Q: How can a binder cover exposed hydrophobic side chains while satisfying the acids and amides around them? That is the problem at this site on a DUF86 domain-containing protein from the Bacteroidota/Chlorobiota group.

The target is: MSKRSDKLLLEDILEAIESILEYTNDITVEEFFTNKKTKDAVVRNFEIIGEAANKLSRELKENNRQVDWQGIIGFRNVIVHDYFGVDYEVVWNIKNNHLPKLKEEIGRLINKY

The starting minibinder is: MTPEEKIELNERIIAEKMAEHAELLRQRAAARGRGDTASKDRANDKLFEVYPRLYYAGRDLREARRQQ

In silico complex, binder last:
């Protein structure tokens, strides 16, 4: 039962990653900063990734420590700050420097199930 | 922990993390101004760790204030 739930959660994570990469494909960081619709969609998908990663079983996360699960769960908190709003430069940094590697690892995990 | 102790703790965490946030923004702006992408990326990675701390401390502070 938990293995089936983990696979569905991993698929949700992969779909959200692919959406982020699709929405930001062929745009500049300047275009991203000025496009409210794209920013909102990207931020929503980072929320989905963090929420799904939080729900993954402890066993799956313990058996796959090569993935920074705490960092991924923290994606949820990129967006909401009563004090500062969303730091879109951080969002862009994560998309460029961390997300492609995560996509690769999640794909591998899905194939294990 | 009493509600008063929870309030004090989370106020302290927020103050500490807001100071760290301000310093990281200064470092990011300075790195951007000199074209230092590696330092800019490091500041952004550190900011990524700061934002959840502020979020959770704020939530816990609001909850503790409701318990009074």
């Amino acid at each position: 039962m938990s293995k089936r739930s983990d696979k569905l959660l991993l698929e949700d994570i992969l779909e959200a990653i692919e959406s982020i990469l699709e929405y930001t494909n062929d745009i500049t960081v300047e275009e991203f900063f000025t496009n409210k619709k794209t920013k909102d969609a990207v931020v929503r998908n980072f929320e989905i990734i963090g929420e799904a990663a939080n729900k993954l079983s402890r066993e799956l996360k313990e058996n796959n420590r090569q993935v920074d699960w705490q960092g991924i769960i923290g994606f949820r908190n990129v967006i909401v700050h009563d004090y500062f709003g969303v730091d879109y430069e951080v969002v862009w940094n994560i998309k460029n420097n961390h997300l492609p590697k995560l996509k690769e690892e999640i794909g591998r995990l899905i194939n294990k199930y | 922990m009493t509600p008063e102790e929870k309030i004090e703790l989370n106020e302290r965490i927020i103050a500490e993390k807001m100071a760290e946030h301000a310093e990281l923004l200064r470092q990011r702006a300075a790195a951007r101004g000199r074209g230092d992408t590696a330092s800019k990326d490091r500041a952004n990675d550190k900011l990524f760790e700061v934002y959840p701390r502020l979020y959770y401390a704020g939530r816990d502070l609001r909850e503790a204030r409701r318990q009074q």

A: The binder sets two helices against the target's helices and an adjoining loop, offering both nonpolar and polar groups. All structures and binding outcomes here are computed, not measured. Each variant alters the binder and is compared with the current lead, the best design so far.

Q: What happens with K40->N and F48->H in the second helix?

A: Predicted binding is reduced. N40 gains a hydrogen bond to target E89, but H48 loses phenylalanine's contacts with target G71 and V90, keeping F75, V78 and I94. A smaller, polar ring probably suits this hydrophobic patch less well, though neither change is isolated.

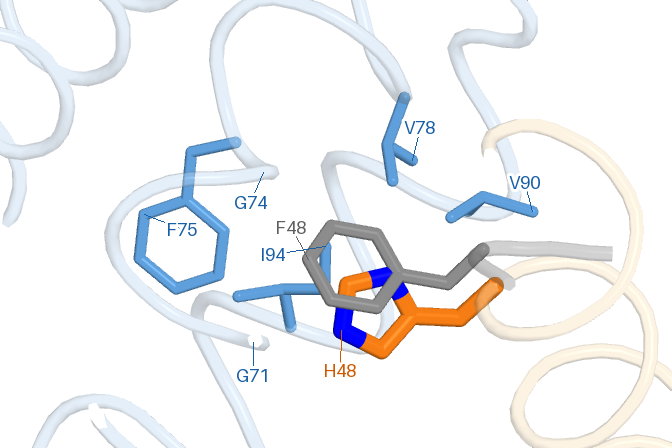
F48->H, with the old side chain gray, the new one orange, and target residues including F75, V90 and I94 blue. Only one of the repeated predictions is pictured each time, with dashes for its possible hydrogen bonds; the description keeps to bonds found in a majority of the models.

Q: And M18->L in the first helix, with A43->V in the second?

A: Predicted binding is unchanged, so neither is kept. Leucine rests against target F84 as methionine does, and position 43 has no lasting contact either way. Elsewhere, binder K40 gains a salt bridge to target E89, while binder L54 leaves target F84.

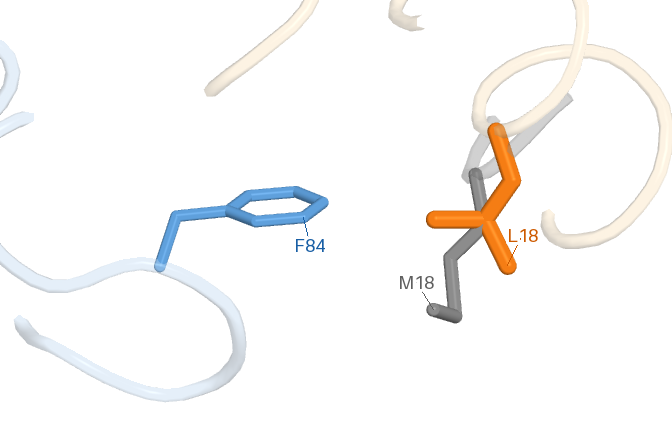
M18->L beside target F84.

Q: What about Y51->R in the second helix?

A: It ranks far worse. Tyrosine lies against target H81, F84 and D87 and hydrogen-bonds to D87. Arginine could in principle pair with that acid, but the model finds no reliable arrangement, suggesting that the ring's fit matters.

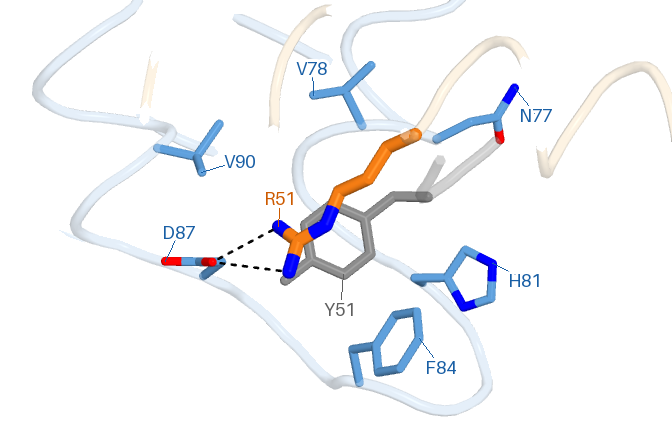
Y51->R near target H81, F84 and D87.

Q: One turn back, what does L47->W do?

A: The modelled interaction gets much weaker. Leucine touches target V90, and the bulky indole may not fit there. The variant's placement is too uncertain to confirm that.

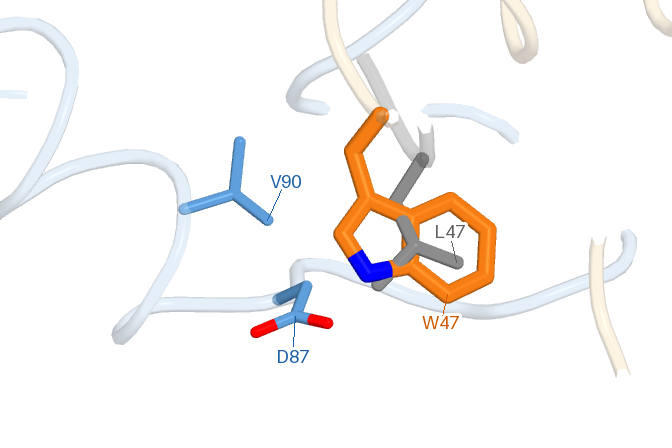
L47->W with target D87 and V90.

Q: How do D41->Y and F48->K fare?

A: This variant is far less likely to bind, by the model, and its contacts are unresolved. It replaces both an aspartate that hydrogen-bonds to target N97 and the ring on the hydrophobic patch. Burying lysine's charge is a plausible cost.

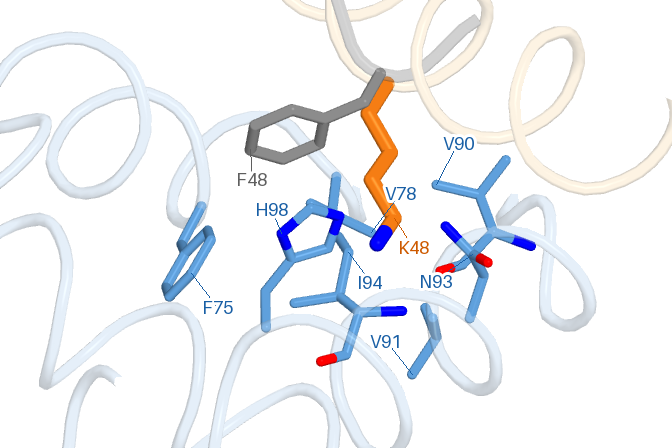
F48->K overlaid on the earlier design's pose, near target F75, V90 and I94.

Q: And Y56->H, further along the second helix?

A: It ranks about the same. Tyrosine's hydrogen bond to target N77 gives way to glancing contact with target R76 and N77, so that bond seems dispensable.

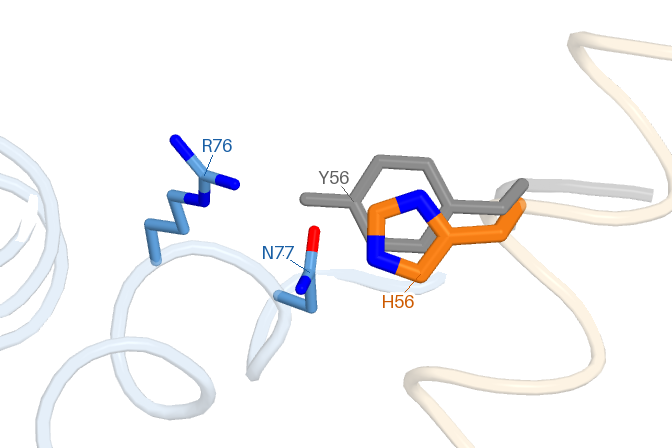
Y56->H beside target R76 and N77.

Q: What if R28->Y accompanies F48->K?

A: Predicted binding is greatly reduced, with no dependable pose. In the first helix, R28 forms salt bridges with target D87 and E89, which tyrosine cannot do. Either that loss or lysine on the hydrophobic patch could be responsible.

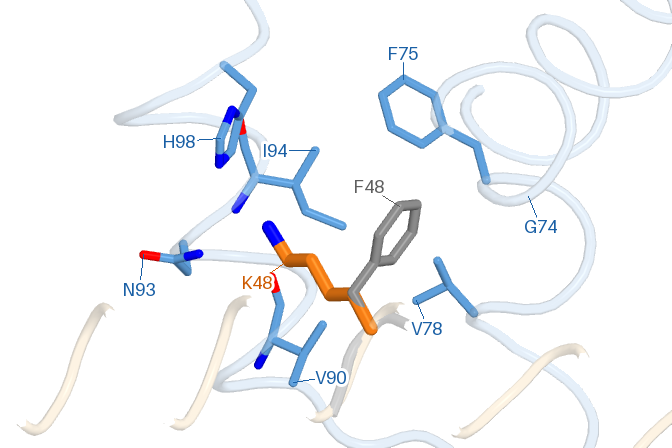
F48->K superimposed on the earlier pose, among target F75, V78 and I94.

Q: How about H21->Q with L47->Y?

A: The pair ranks far worse. In the current lead, H21 on the first helix meets target F84, and L47 meets target V90. One change removes a ring and the other adds one, but the new geometry is too uncertain to separate their effects.

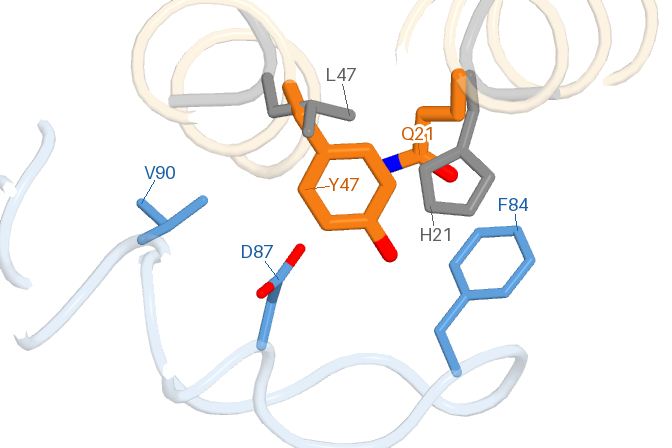
L47->Y and H21->Q overlaid on the earlier pose, with target F84, D87 and V90.

Q: What comes of F48->H with L54->M?

A: The modelled interaction gets weaker, and the new contacts are unclear. L54 normally leans on target F84, and methionine remains nonpolar. Both variants carrying H48 rank worse, which casts suspicion on histidine without isolating it.

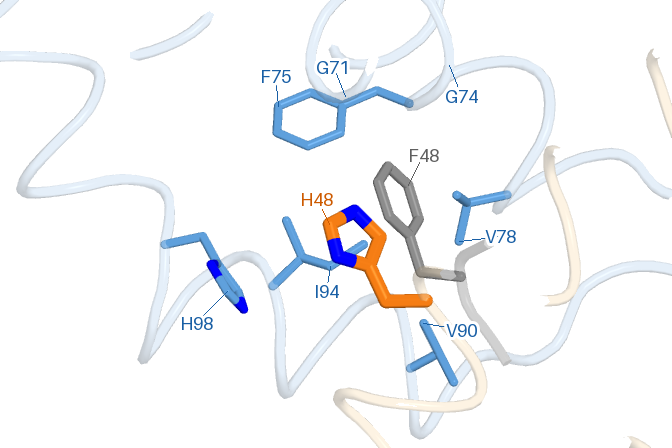
F48->H amid target F75, V78, V90 and I94.

Q: And N44->W in the second helix?

A: It is predicted to diminish binding sharply. Asparagine nestles against target E89, V90 and N93. Tryptophan yields no trustworthy complex, perhaps because it needs more room.

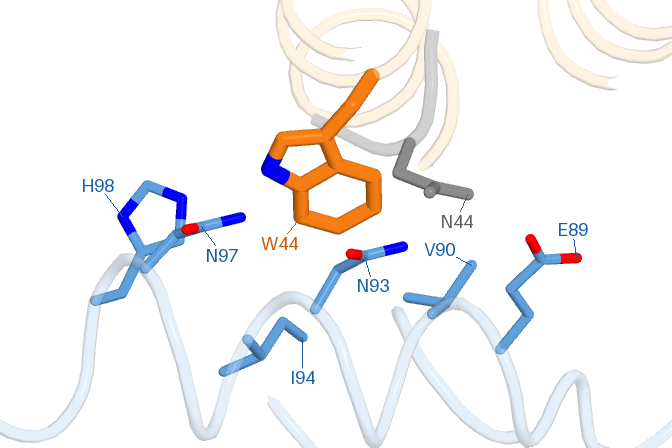
N44->W near target E89, V90 and N93.

Q: What do H21->F and R28->K do together?

A: They rank far worse, leaving the binder's placement uncertain. A ring is still available for target F84 and a positive charge for target D87 and E89. Histidine's polarity or arginine's reach and forked hydrogen bonding may therefore matter.

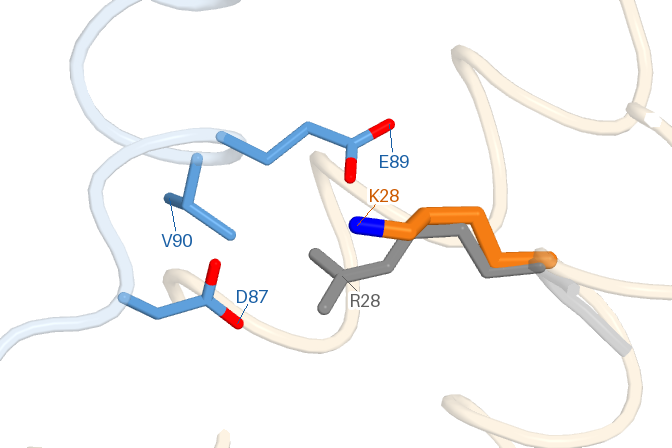
R28->K laid onto the earlier pose, beside target D87 and E89.

Q: And R28->E with Y55->Q?

A: Binding becomes much less likely, by the model, which settles on no clear pose. Glutamate presumably repels target D87 and E89, arginine's former partners. The ring at 55, which touches target N77, is also gone, so the cause is not isolated.

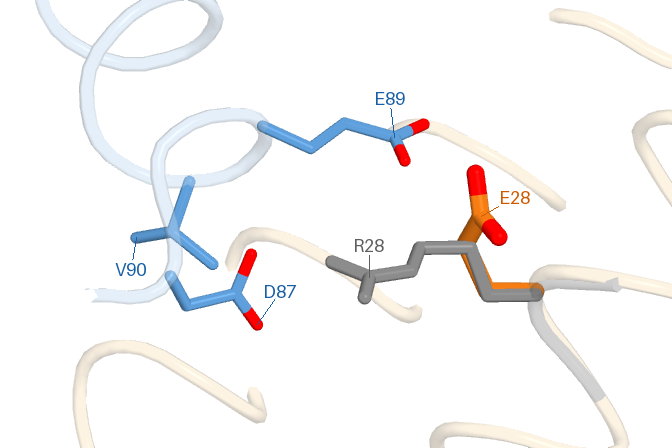
R28->E overlaid on the earlier pose, with target D87, E89 and V90.

Q: How does F48->M with Y56->D compare?

A: Predicted binding is reduced. M48 reaches target I94 and H98 but loses G71, F75, V78 and V90, while D56 gives up the hydrogen bond to target N77. A flexible chain seems to cover the patch less well than a flat ring, though aspartate may contribute.

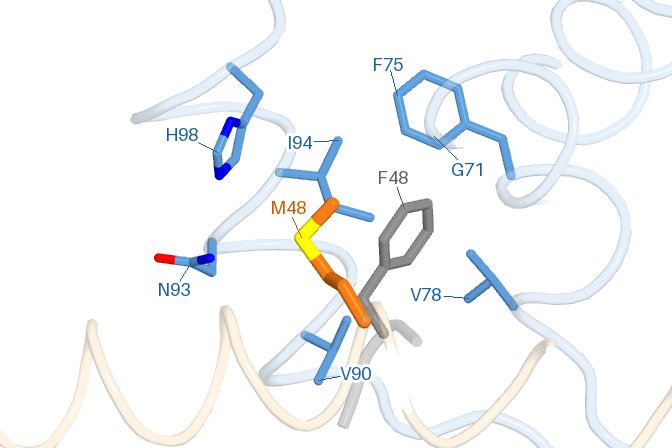
F48->M near target F75, I94 and H98.

Q: What about K40->R alone?

A: The ranking is essentially unchanged. Both side chains only graze target E89, consistent with a peripheral position.

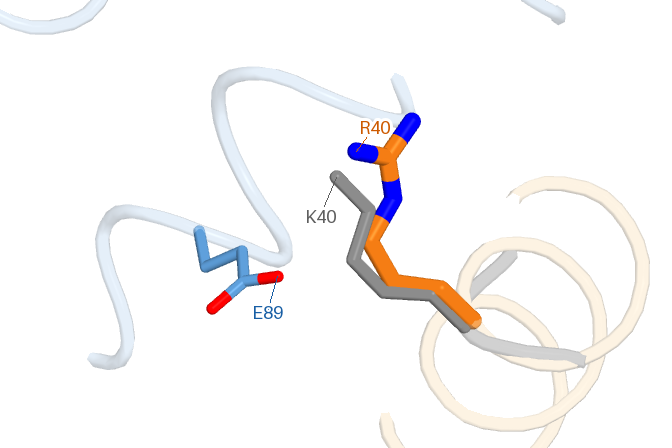
K40->R beside target E89.

Q: And Y51->W?

A: The modelled interaction gets far weaker, with no reliable contacts to inspect. Tryptophan is larger and lacks the hydroxyl that tyrosine offers target D87. Taken with the arginine result, this suggests that neither aromaticity nor hydrogen bonding suffices without the proper shape.

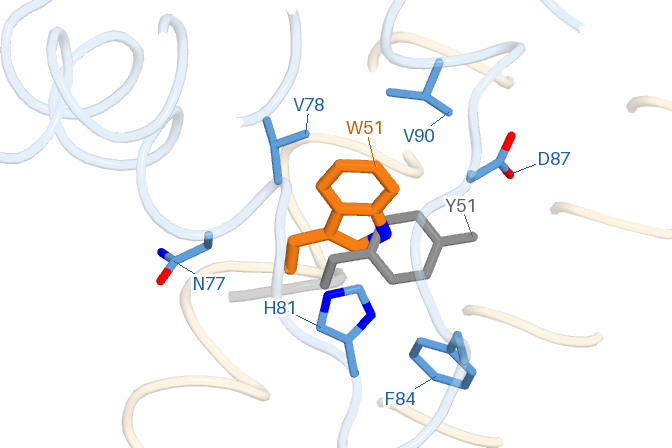
Y51->W near target H81, F84 and D87.

Q: What does L47->Y do by itself?

A: It ranks far worse, even without H21->Q. The pose is uncertain, but the similar result with tryptophan suggests limited space beside target V90.

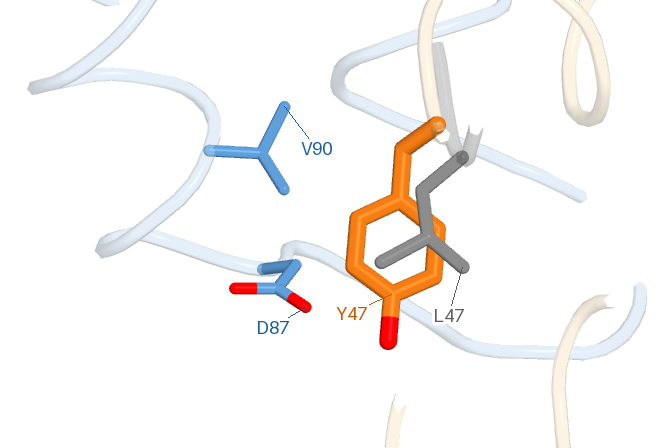
L47->Y with target D87 and V90.

Q: What happens with M18->L and Y55->S?

A: Predicted binding is improved, and this variant replaces the starting design as the current lead. L18 touches target Y83 as well as F84, and S55 stays against target N77, although binder L54 loses target F84. L18 brings no gain in its earlier pairing, so the smaller serine may let the helices settle differently, alone or together with leucine.

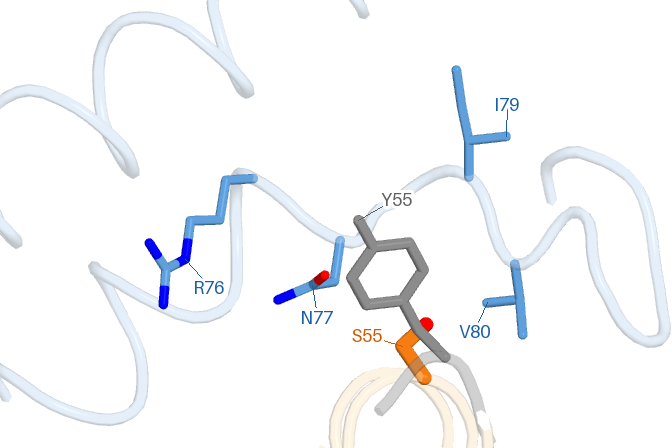
Y55->S near target R76, N77 and V80.

Q: On that background, what about P52->N?

A: It is predicted to boost binding greatly, and joins the current lead. Proline touches target N77; asparagine keeps that contact, adds a hydrogen bond to it and reaches target G74. Binder Y56 loses its own bond to target N77. Removing proline may also steady the second helix by restoring a backbone hydrogen-bond donor.

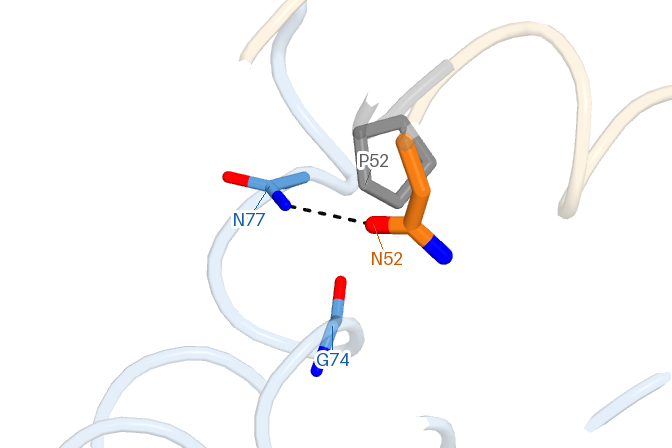
P52->N beside target G74 and N77.

Q: And L25->S in the first helix, with K40->R?

A: Predicted binding stays about level, so neither is kept. Serine drops leucine's faint contact with target D87, and position 40 still only brushes target E89. Binder L47 also loses contact with target V90, without an evident net cost.

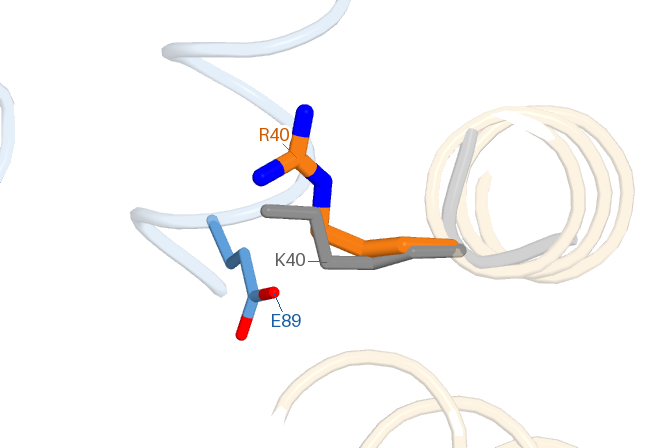
K40->R next to target E89.

Q: Which design comes out best overall?

A: The one carrying M18->L, P52->N and Y55->S, which ranks far better than the start and has a confidently predicted interface.

Its sequence is: MTPEEKIELNERIIAEKLAEHAELLRQRAAARGRGDTASKDRANDKLFEVYNRLSYAGRDLREARRQQ

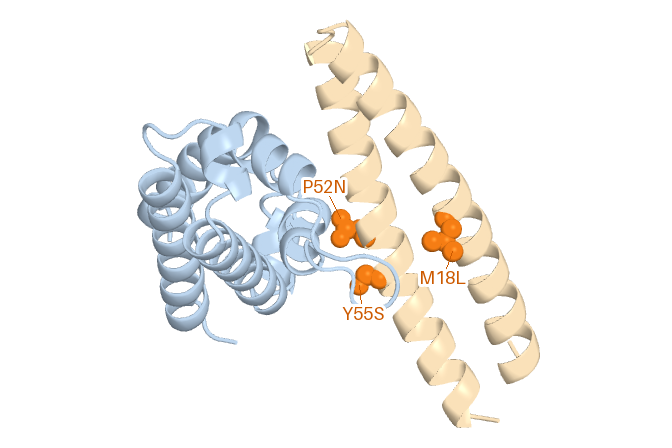
The final complex, with the target pale blue, the binder pale orange and side chains differing from the start as orange spheres.

Q: What does this target want from a binder?

A: The predictions favor a closely fitted center: phenylalanine at 48 against target G71, G74, F75, V90 and I94, tyrosine at 51 for target F84 and D87, and modestly sized N44 and L47 beside target V90. Binder L18 and H21 cover the target loop's aromatic rings, while small polar N52 and S55 both hydrogen-bond to target N77 in the final model.

Around that center, they favor complementary charges and hydrogen bonds. Binder R28 pairs with target D87 and E89. Binder R32 and R62 pair with target E89 and D82, and binder D41 and D45 bond to target N93, N97 and H98, though no variant isolates these contributions. The predictions argue against large aromatics at 44 or 47, replacing F48 or Y51, and proline at 52. They also caution against changing R28, although the evidence at 28 and 48 comes only from paired changes.